Biochemist: The target is a heavy metal transporter from Microbacteriaceae, possibly just one domain of it.

Target sequence: MTNTWAAPVTGLTCNGCVTTVTSQVTEIDGVTSVNVELVQGGTSTLTVYADREISDEEVQAALTAGGAFQLAR

Starting antibody Fv, numbered sequentially along each chain: VH: EVQLVESGGGLVQPGGSLRLSCAASGFTFSKYPMNWVRQAPGKGLEWVSYIRAKSGTTYYADSVKGRFTISRDNAKNSLYLQMNSLRAEDTAVYYCARESKGYVTNTVSPKIDYWGQGTLVTVSS VL: DIVMTQSPLSLPVTPGEPASISCRSSQSLTLPNGITFLDWYLQKPGQSPQLLIYLASNRESGVPDRFSGSGSGTDFTLKISRVEAEDVGVYYCMQRVETLTFGQGTRLEIK

Here is the predicted structure of the unmutated complex.
Amino acid sequence: MTNTWAAPVTGLTCNGCVTTVTSQVTEIDGVTSVNVELVQGGTSTLTVYADREISDEEVQAALTAGGAFQLAR
Amino acid sequence: EVQLVESGGGLVQPGGSLRLSCAASGFTFSKYPMNWVRQAPGKGLEWVSYIRAKSGTTYYADSVKGRFTISRDNAKNSLYLQMNSLRAEDTAVYYCARESKGYVTNTVSPKIDYWGQGTLVTVSS
Amino acid sequence: DIVMTQSPLSLPVTPGEPASISCRSSQSLTLPNGITFLDWYLQKPGQSPQLLIYLASNRESGVPDRFSGSGSGTDFTLKISRVEAEDVGVYYCMQRVETLTFGQGTRLEIK
């Protein structure tokens, strides 16, 4: 079953940030697909598809491993 | 350079057991989820089982659930399929197949990019 | 369960001519962001399957650009702009929204 998780994220200031975010978040166990809808310098949307429920805590940990990226909720 | 080589197929009677192996080389096996997919003679492809890279979590097609067990030994770069209580309808070529990441603009998503040559399992009286 | 239906099941083609293969799913394979979990495979005679297209329209490395995929939702198409003899085989679509399900296959032949 595909589980969808989505949340606003801040701190993405460049296209390289998208690559960092998607690379870190895709390493979360159970994640199948990751998409970022970039709003440079503002609030972007991070969408995660997985075979299990994904928590905000797991995603924030992956974001923190990649840089100064924060969930905005 | 990626290679997946299945072995362990053969003739077995209904109710019997067989263990398939898949030897992987040319990549870091432990980082990739793996699949078994089968193909009955003259028929199409049917997914059988899946195993995650990290947690080792497993999934099975309903047709094999409770009878087949997928496992991996990352130290040996090997994937296995233990098949018990075999039935005539399990007769097929069994492929192991690697799942990797496909990168498209702003998206990372899975793909099955390499398949082995297959090993034939025949379940017959 | 998601049912995958291909048409035609047998496709005789003259070399140099275009070919088109249809795949329909019983449920949408396109998720909210427009990501479409639909892949295409080719199984040449005597060989194992090989990936052609992933996410409906993305060619795998090494796949000639005469192959193209399109579609979203429940209707998908694989096109070969000019069929070559090496393109003979069985083409499968596959969904990965819920487990993995293959279409029944389309056998492409040179007539």
């Amino acid at each position: 079953m595909t589980n969808t998780w989505a949340a606003p994220v801040t701190g993405l200031t460049c296209n390289g940030c998208v690559t960092t975010v998607t690379s870190q978040v895709t390493e979360i166990d159970g994640v199948t697909s990751v998409n970022v809808e970039l709003v440079q310098g503002g609030t972007s949307t991070l969408t995660v598809y997985a075979d299990r429920e994904i928590s905000d805590e797991e995603v924030q940990a992956a974001l923190t491993a990649g840089g100064a990226f924060q969930l905005a909720r | 350079e990626v290679q997946l080589v299945e072995s362990g197929g053969g003739l077995v009677q209904p109710g019997g057991s067989l263990r398939l192996s898949c030897a992987a080389s040319g990549f870091t096996f432990s980082k990739y989820p793996m699949n078994w997919v089968r193909q009955a003679p003259g028929k199409g492809l049917e997914w059988v089982s899946y195993i995650r890279a990290k947690s080792g979590t497993t999934y099975y097609a309903d047709s094999v659930k409770g009878r087949f067990t997928i496992s991996r030994d990352n130290a040996k770069n090997s994937l296995y399929l233990q098949m018990n209580s075999l039935r005539a309808e399990d007769t097929a070529v069994y492929y192991c197949a690697r799942e990797s990441k496909g990168y498209v603009t702003n998206t990372v998503s899975p793909k099955i990019d390499y398949w082995g040559q297959g090993t034939l399992v025949t379940v017959s009286s | 369960d998601i049912v995958m239906t291909q048409s035609p099941l047998s496709l005789p083609v003259t070399p140099g001519e275009p070919a088109s293969i249809s795949c329909r799913s019983s449920q949408s394979l396109t998720l909210p962001n427009g990501i479409t979990f639909l892949d295409w495979y080719l199984q040449k005679p005597g060989q194992s399957p090989q990936l052609l297209i992933y996410l409906a329209s993305n060619r795998e490395s090494g796949v000639p650009d005469r192959f193209s995929g399109s579609g979203s939702g429940t209707d998908f198409t694989l096109k070969i702009s000019r069929v070559e003899a090496e393109d003979v085989g069985v083409y499968y679509c596959m969904q990965r929204v819920e487990t993995l399900t293959f279409g029944q296959g389309t056998r492409l032949e040179i007539k």

Structural biologist: All the structures here, and the effect of every sequence change, are computed predictions rather than measurements.

Biochemist: What does heavy-chain V108L+S109L do in the first step?

Structural biologist: Predicted binding is much weaker. In CDR-H3, Val108 rests against Thr22 and Thr26 of the target's helix, while its backbone hydrogen-bonds to strand residues Ser33 and Val34. Its neighbor Ser109 only grazes target Thr32 and Ser33. Two leucines may crowd this stretch, but the edited antibody has no reliable placement, so neither can be singled out.

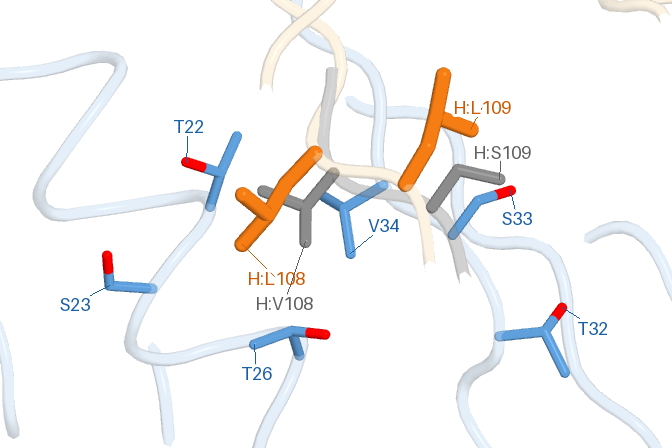
Heavy-chain V108L+S109L near target Thr22, Thr26, Ser33 and Val34, with old side chains gray, new ones orange and target residues blue. Here and below, any dashes link polar atoms that lie close in one sampled model; the discussion ignores those that don't recur across predictions.

Biochemist: What about heavy-chain K101A?

Structural biologist: That edit is predicted to be deleterious. Lys101, also in CDR-H3, lies against target Thr26 and hydrogen-bonds to it. Alanine makes no consistent contact, presumably because it lacks both the reach and the polar tip.

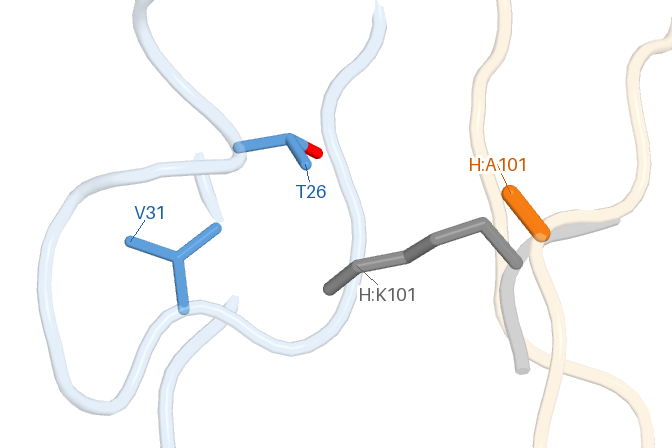
Heavy-chain K101A with target Thr26 and Val31.

Biochemist: And heavy-chain V108G+S109V?

Structural biologist: The pair is predicted to be strongly deleterious. Glycine removes the side chain that meets target Thr22 and Thr26, and valine puts a branched, nonpolar group in place of a small serine. The complex is too uncertain to show new contacts.

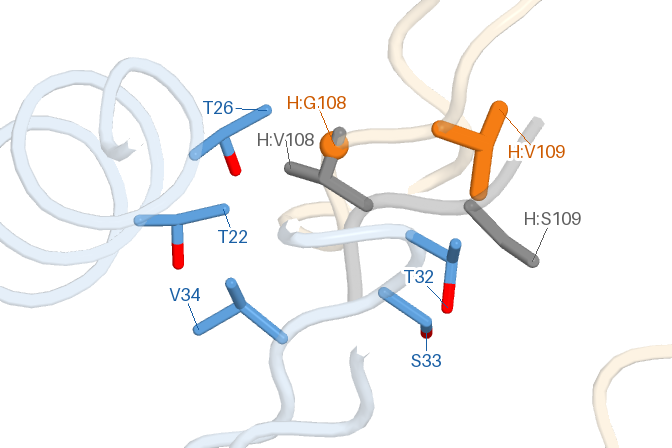
Heavy-chain V108G+S109V with target Thr22, Thr26, Thr32, Ser33 and Val34.

Biochemist: How does heavy-chain N106I + light-chain I35L fare?

Structural biologist: Predicted binding becomes far weaker. Asn106 in CDR-H3 touches target Val18 and makes backbone hydrogen bonds with Asn35 and Val36. Light-chain Ile35, in CDR-L1, leans on target Tyr49. No dependable arrangement emerges after the edits, and either could be responsible.

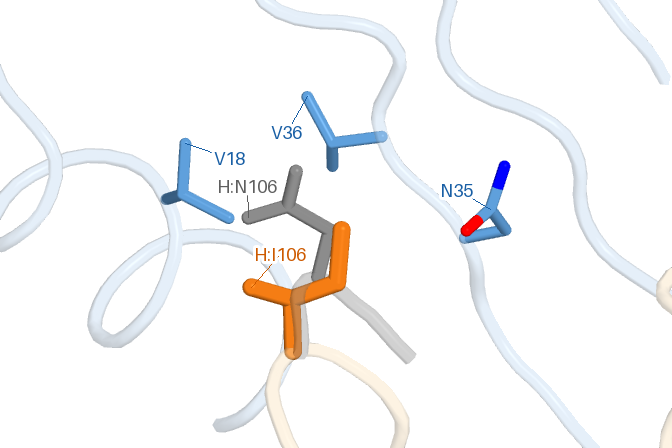
Heavy-chain N106I with target Val18, Asn35 and Val36.

Biochemist: What happens with heavy-chain V108G alone?

Structural biologist: It gives much weaker predicted binding, again without a clear docking position. Losing this valine is therefore enough by itself. Glycine can still make backbone hydrogen bonds, so I infer that the side chain matters, both covering target Thr22 and Thr26 and favoring the extended shape that pairs with Val34.

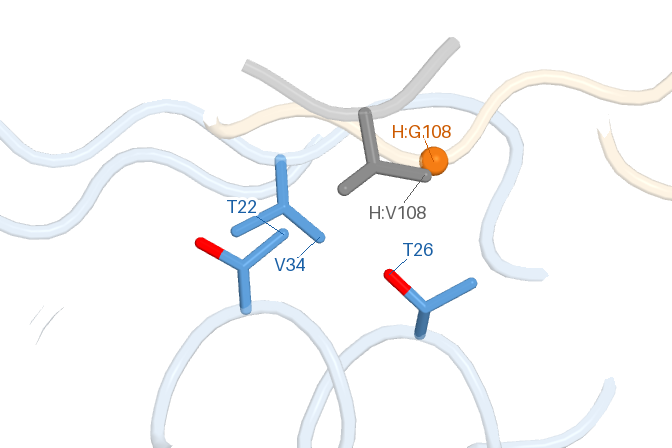
Heavy-chain V108G with target Thr22, Thr26 and Val34.

Biochemist: Next is heavy-chain V108L + light-chain N33D.

Structural biologist: Predicted binding is weaker. Leu108 keeps the backbone bonds and the contact with target Thr26, but loses Thr22. In CDR-L1, Asn33 touches target Asn35 and hydrogen-bonds to Thr47 and Tyr49, whereas Asp33 holds only Tyr49. Heavy-chain Asn106 gains contacts with target Val36, yet the result is still a loss. Leucine may fit the helix less well, though the edits aren't separated. The starting sequence remains the working design.

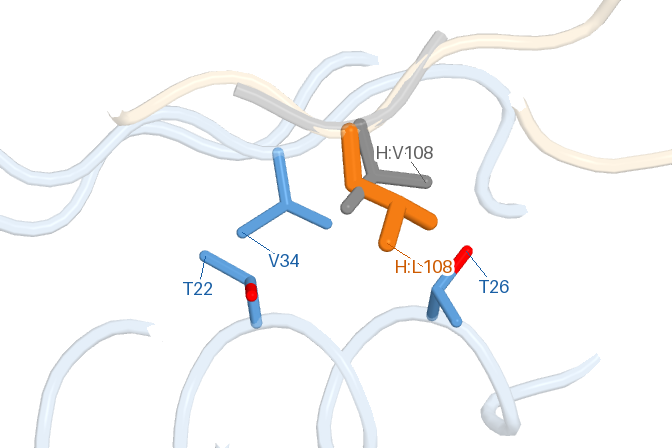
Heavy-chain V108L with target Thr22, Thr26 and Val34.

Biochemist: And heavy-chain Y59F + light-chain N33D?

Structural biologist: Predicted binding is stronger, and both edits enter the working design. Phe59 in CDR-H2 sits against target Asp51 as tyrosine does. Asp33 now touches and hydrogen-bonds to both Asn35 and Tyr49 of the target, whose amide and hydroxyl are natural donors for a carboxylate. Heavy-chain Ser109 gains a hydrogen bond to target Ser33, while the backbone bonds from heavy-chain Asn106 to Asn35 and Val108 to Ser33 drop out. This step can't divide the credit, but it makes leucine the likelier problem in the previous one.

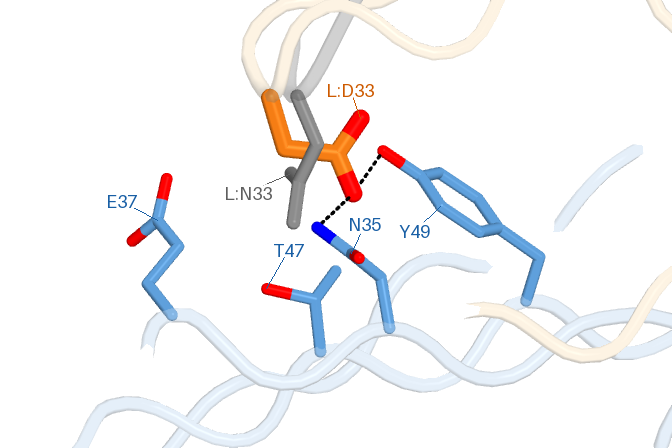
Light-chain N33D with target Asn35, Glu37, Thr47 and Tyr49.

Biochemist: What comes of heavy-chain N106A + light-chain I35T?

Structural biologist: Together they are predicted to be highly deleterious. Ala106 keeps the backbone pairing with target Val36 but loses asparagine's packing against Val18 and Val36. Light-chain position 35 only skims the target with either residue. Despite new hydrogen bonds elsewhere, those from heavy-chain Ser109 to target Ser33 and light-chain Asp33 to target Asn35 disappear. I suspect the shortened side chain at 106, without being able to isolate it.

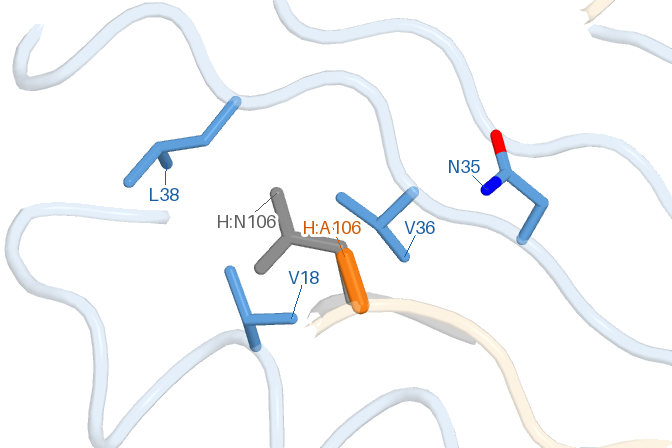
Heavy-chain N106A with target Val18, Asn35, Val36 and Leu38.

Biochemist: How about light-chain L31Y?

Structural biologist: This edit is predicted to be beneficial, so it is carried forward. Both leucine and tyrosine at this CDR-L1 position lie against target Tyr49. The larger side chain may cover that ring better. The contacts alone don't explain the gain, as the only other change is heavy-chain Val108 losing touch with target Thr22.

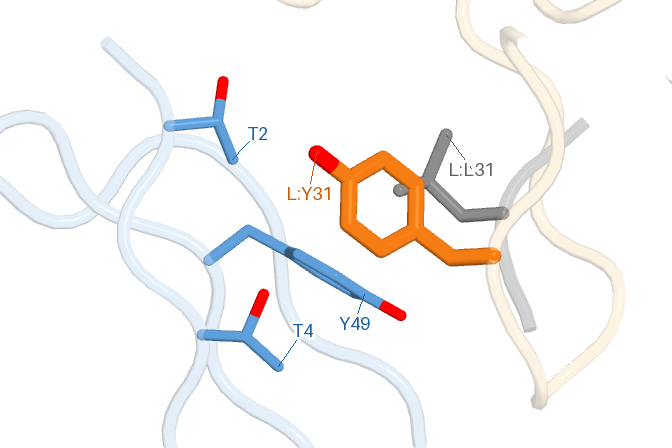
Light-chain L31Y with target Thr2, Thr4 and Tyr49.

Biochemist: Then heavy-chain S55Y+N106I?

Structural biologist: Predicted binding is far weaker than for the working design. Ser55 in CDR-H2 hydrogen-bonds to target Asp29, and tyrosine merely rests against it, leaving the carboxylate without that partner. Ile106 retains the backbone pairing and packs against target Val18 and Val36, so greater nonpolar contact doesn't rescue the pair. Every replacement of Asn106 so far accompanies a large predicted loss, though always with a second edit.

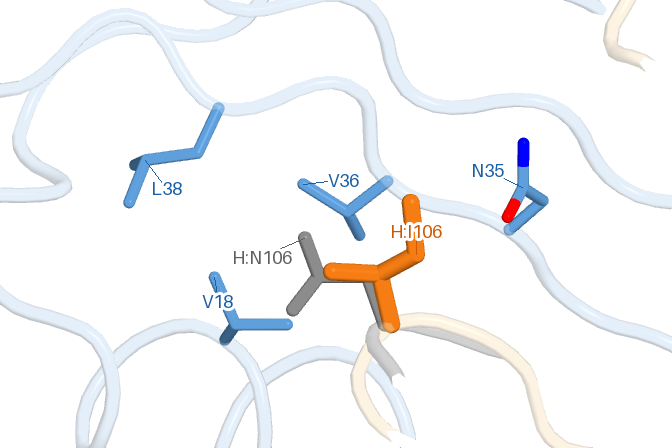
Heavy-chain N106I with target Val18, Asn35, Val36 and Leu38.

Biochemist: What does heavy-chain F59Y+S109L do?

Structural biologist: It weakens predicted binding. The restored tyrosine stays against target Asp51 and adds a hydrogen bond to its backbone. Leu109, however, can't make serine's hydrogen bond to target Ser33 and hardly reaches the strand. Neighboring Thr107 and Val108 each gain a contact, but heavy-chain Lys101 loses a salt bridge that it makes to target Glu27 in the working design.

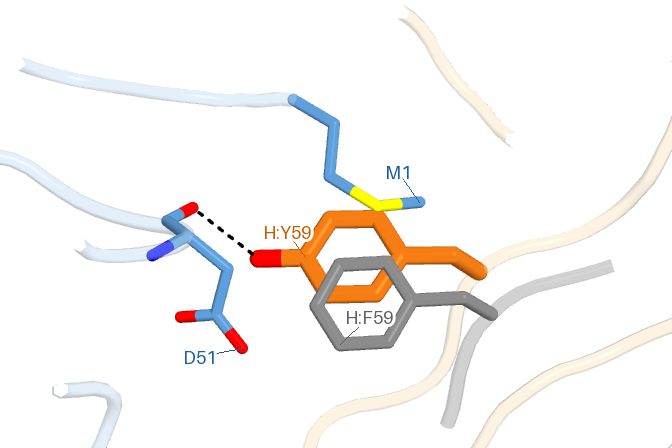
Heavy-chain F59Y with target Met1 and Asp51.

Biochemist: And heavy-chain F59Y + light-chain I35V?

Structural biologist: That combination is predicted to be neutral, and the working design stays as it is. Either ring at heavy-chain 59 meets target Asp51, while the shorter light-chain Val35 touches target Asn35 instead of Tyr49. Heavy-chain Asn106 and Val108 pick up contacts with no net benefit. Unless the edits cancel, the hydroxyl at 59 matters little. That points toward S109L as the cause of the previous loss, and N33D as the source of the earlier gain.

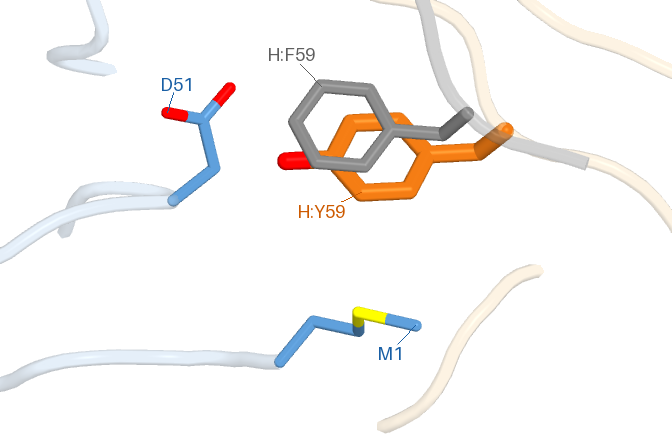
Heavy-chain F59Y with target Met1 and Asp51.

Biochemist: What about light-chain V97L?

Structural biologist: Predicted binding comes out weaker. Both residues at this CDR-L3 position hydrogen-bond through their backbone to target Thr2, and heavy-chain Val108 even regains target Thr22. The contacts offer no explanation, although valine's compact, branched shape might support the loop better.

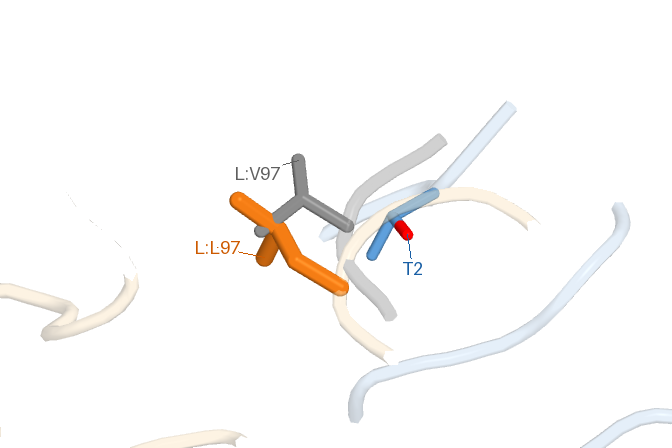
Light-chain V97L with target Thr2.

Biochemist: How does heavy-chain P110L + light-chain Y31M turn out?

Structural biologist: Predicted binding is stronger, and both edits join the working design. Pro110 in CDR-H3 packs against target Thr32 but has no backbone NH to donate. Leucine keeps the packing and adds a backbone-to-backbone hydrogen bond with Thr32, extending the pairing along the strand. Met31 stays on target Tyr49, so that contact doesn't require a ring.

Heavy-chain Val108 also recovers target Thr22 and Ser33, and heavy-chain Lys54 bonds to the backbone of target Glu27, while light-chain Ile35 leaves Tyr49. The new pairing is an appealing explanation, but methionine may contribute too.

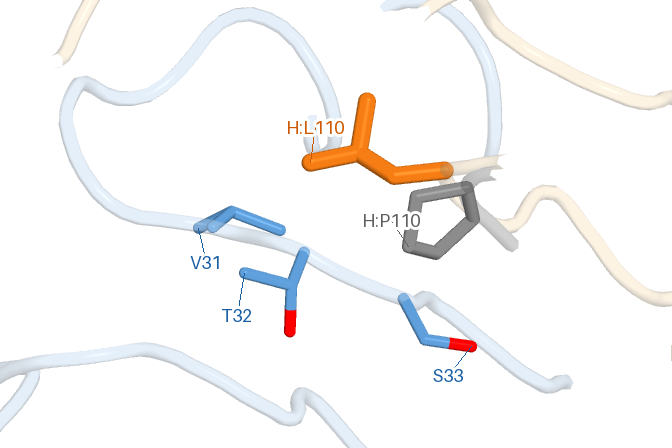
Heavy-chain P110L with target Val31, Thr32 and Ser33.

Biochemist: And light-chain F37K+V97D?

Structural biologist: These are predicted to be strongly deleterious. Phe37 in CDR-L1 covers target Ser33 and Tyr49. Lysine still touches Tyr49 and hydrogen-bonds to Thr32 and Ser33, while Asp97 bonds to target Thr2 in place of valine's backbone bond. Heavy-chain Val108 loses its bond to target Ser33, and light-chain Asp33 loses contact with Thr47. The new hydrogen bonds may not repay the cost of taking two charges partly out of water, though either edit could dominate.

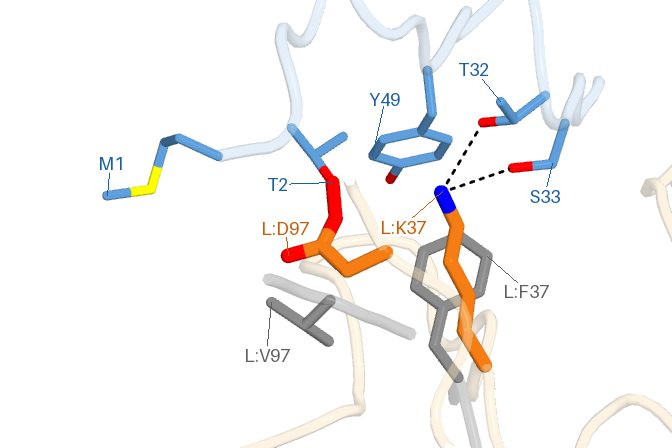
Light-chain F37K+V97D with target Met1, Thr2, Thr32, Ser33 and Tyr49.

Biochemist: Which design is best overall?

Structural biologist: The one carrying heavy-chain Y59F+P110L and light-chain L31M+N33D. Its predicted binding is much stronger than the starting design's, and its interface is modelled with confidence.

Final sequence: VH: EVQLVESGGGLVQPGGSLRLSCAASGFTFSKYPMNWVRQAPGKGLEWVSYIRAKSGTTFYADSVKGRFTISRDNAKNSLYLQMNSLRAEDTAVYYCARESKGYVTNTVSLKIDYWGQGTLVTVSS VL: DIVMTQSPLSLPVTPGEPASISCRSSQSLTMPDGITFLDWYLQKPGQSPQLLIYLASNRESGVPDRFSGSGSGTDFTLKISRVEAEDVGVYYCMQRVETLTFGQGTRLEIK

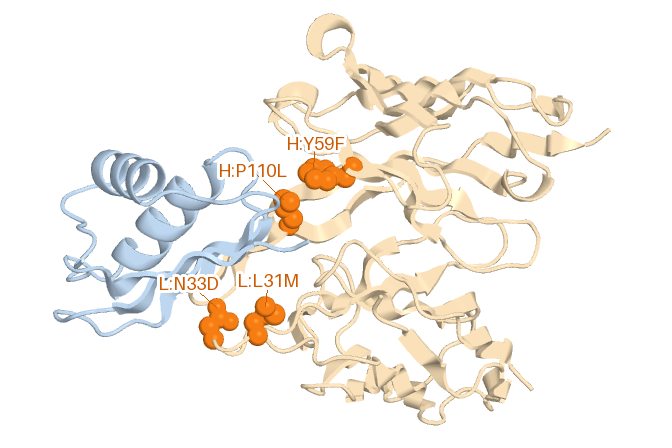
The whole final complex, with the target pale blue, the antibody pale orange and side chains that differ from the start as orange spheres.

Biochemist: So what does this target want from a binder?

Structural biologist: The predictions favor a CDR-H3 that pairs with the target's strand, joining heavy-chain 106, 108 and 110 to Val36, Val34 and Thr32 through backbone bonds. On the heavy chain they favor valine at 108 against the helix and a long, positive lysine at 101 for target Thr26 and Glu27. Evidence from paired edits supports asparagine at 106, a small polar serine at 109 and leucine over proline at 110.

In CDR-H2, Arg52 forms salt bridges with target Asp29 and Asp51, though it is never varied. Ser55 donates a hydrogen bond to Asp29, and either aromatic ring seems acceptable at 59.

On the light chain, the predictions favor surrounding target Tyr49 with methionine or tyrosine at 31, aspartate at 33 and phenylalanine at 37, and keeping valine at 97. They argue against glycine or leucine at heavy-chain 108, bulk at heavy-chain 109, leucine at light-chain 97, and charging light-chain 37 and 97 together.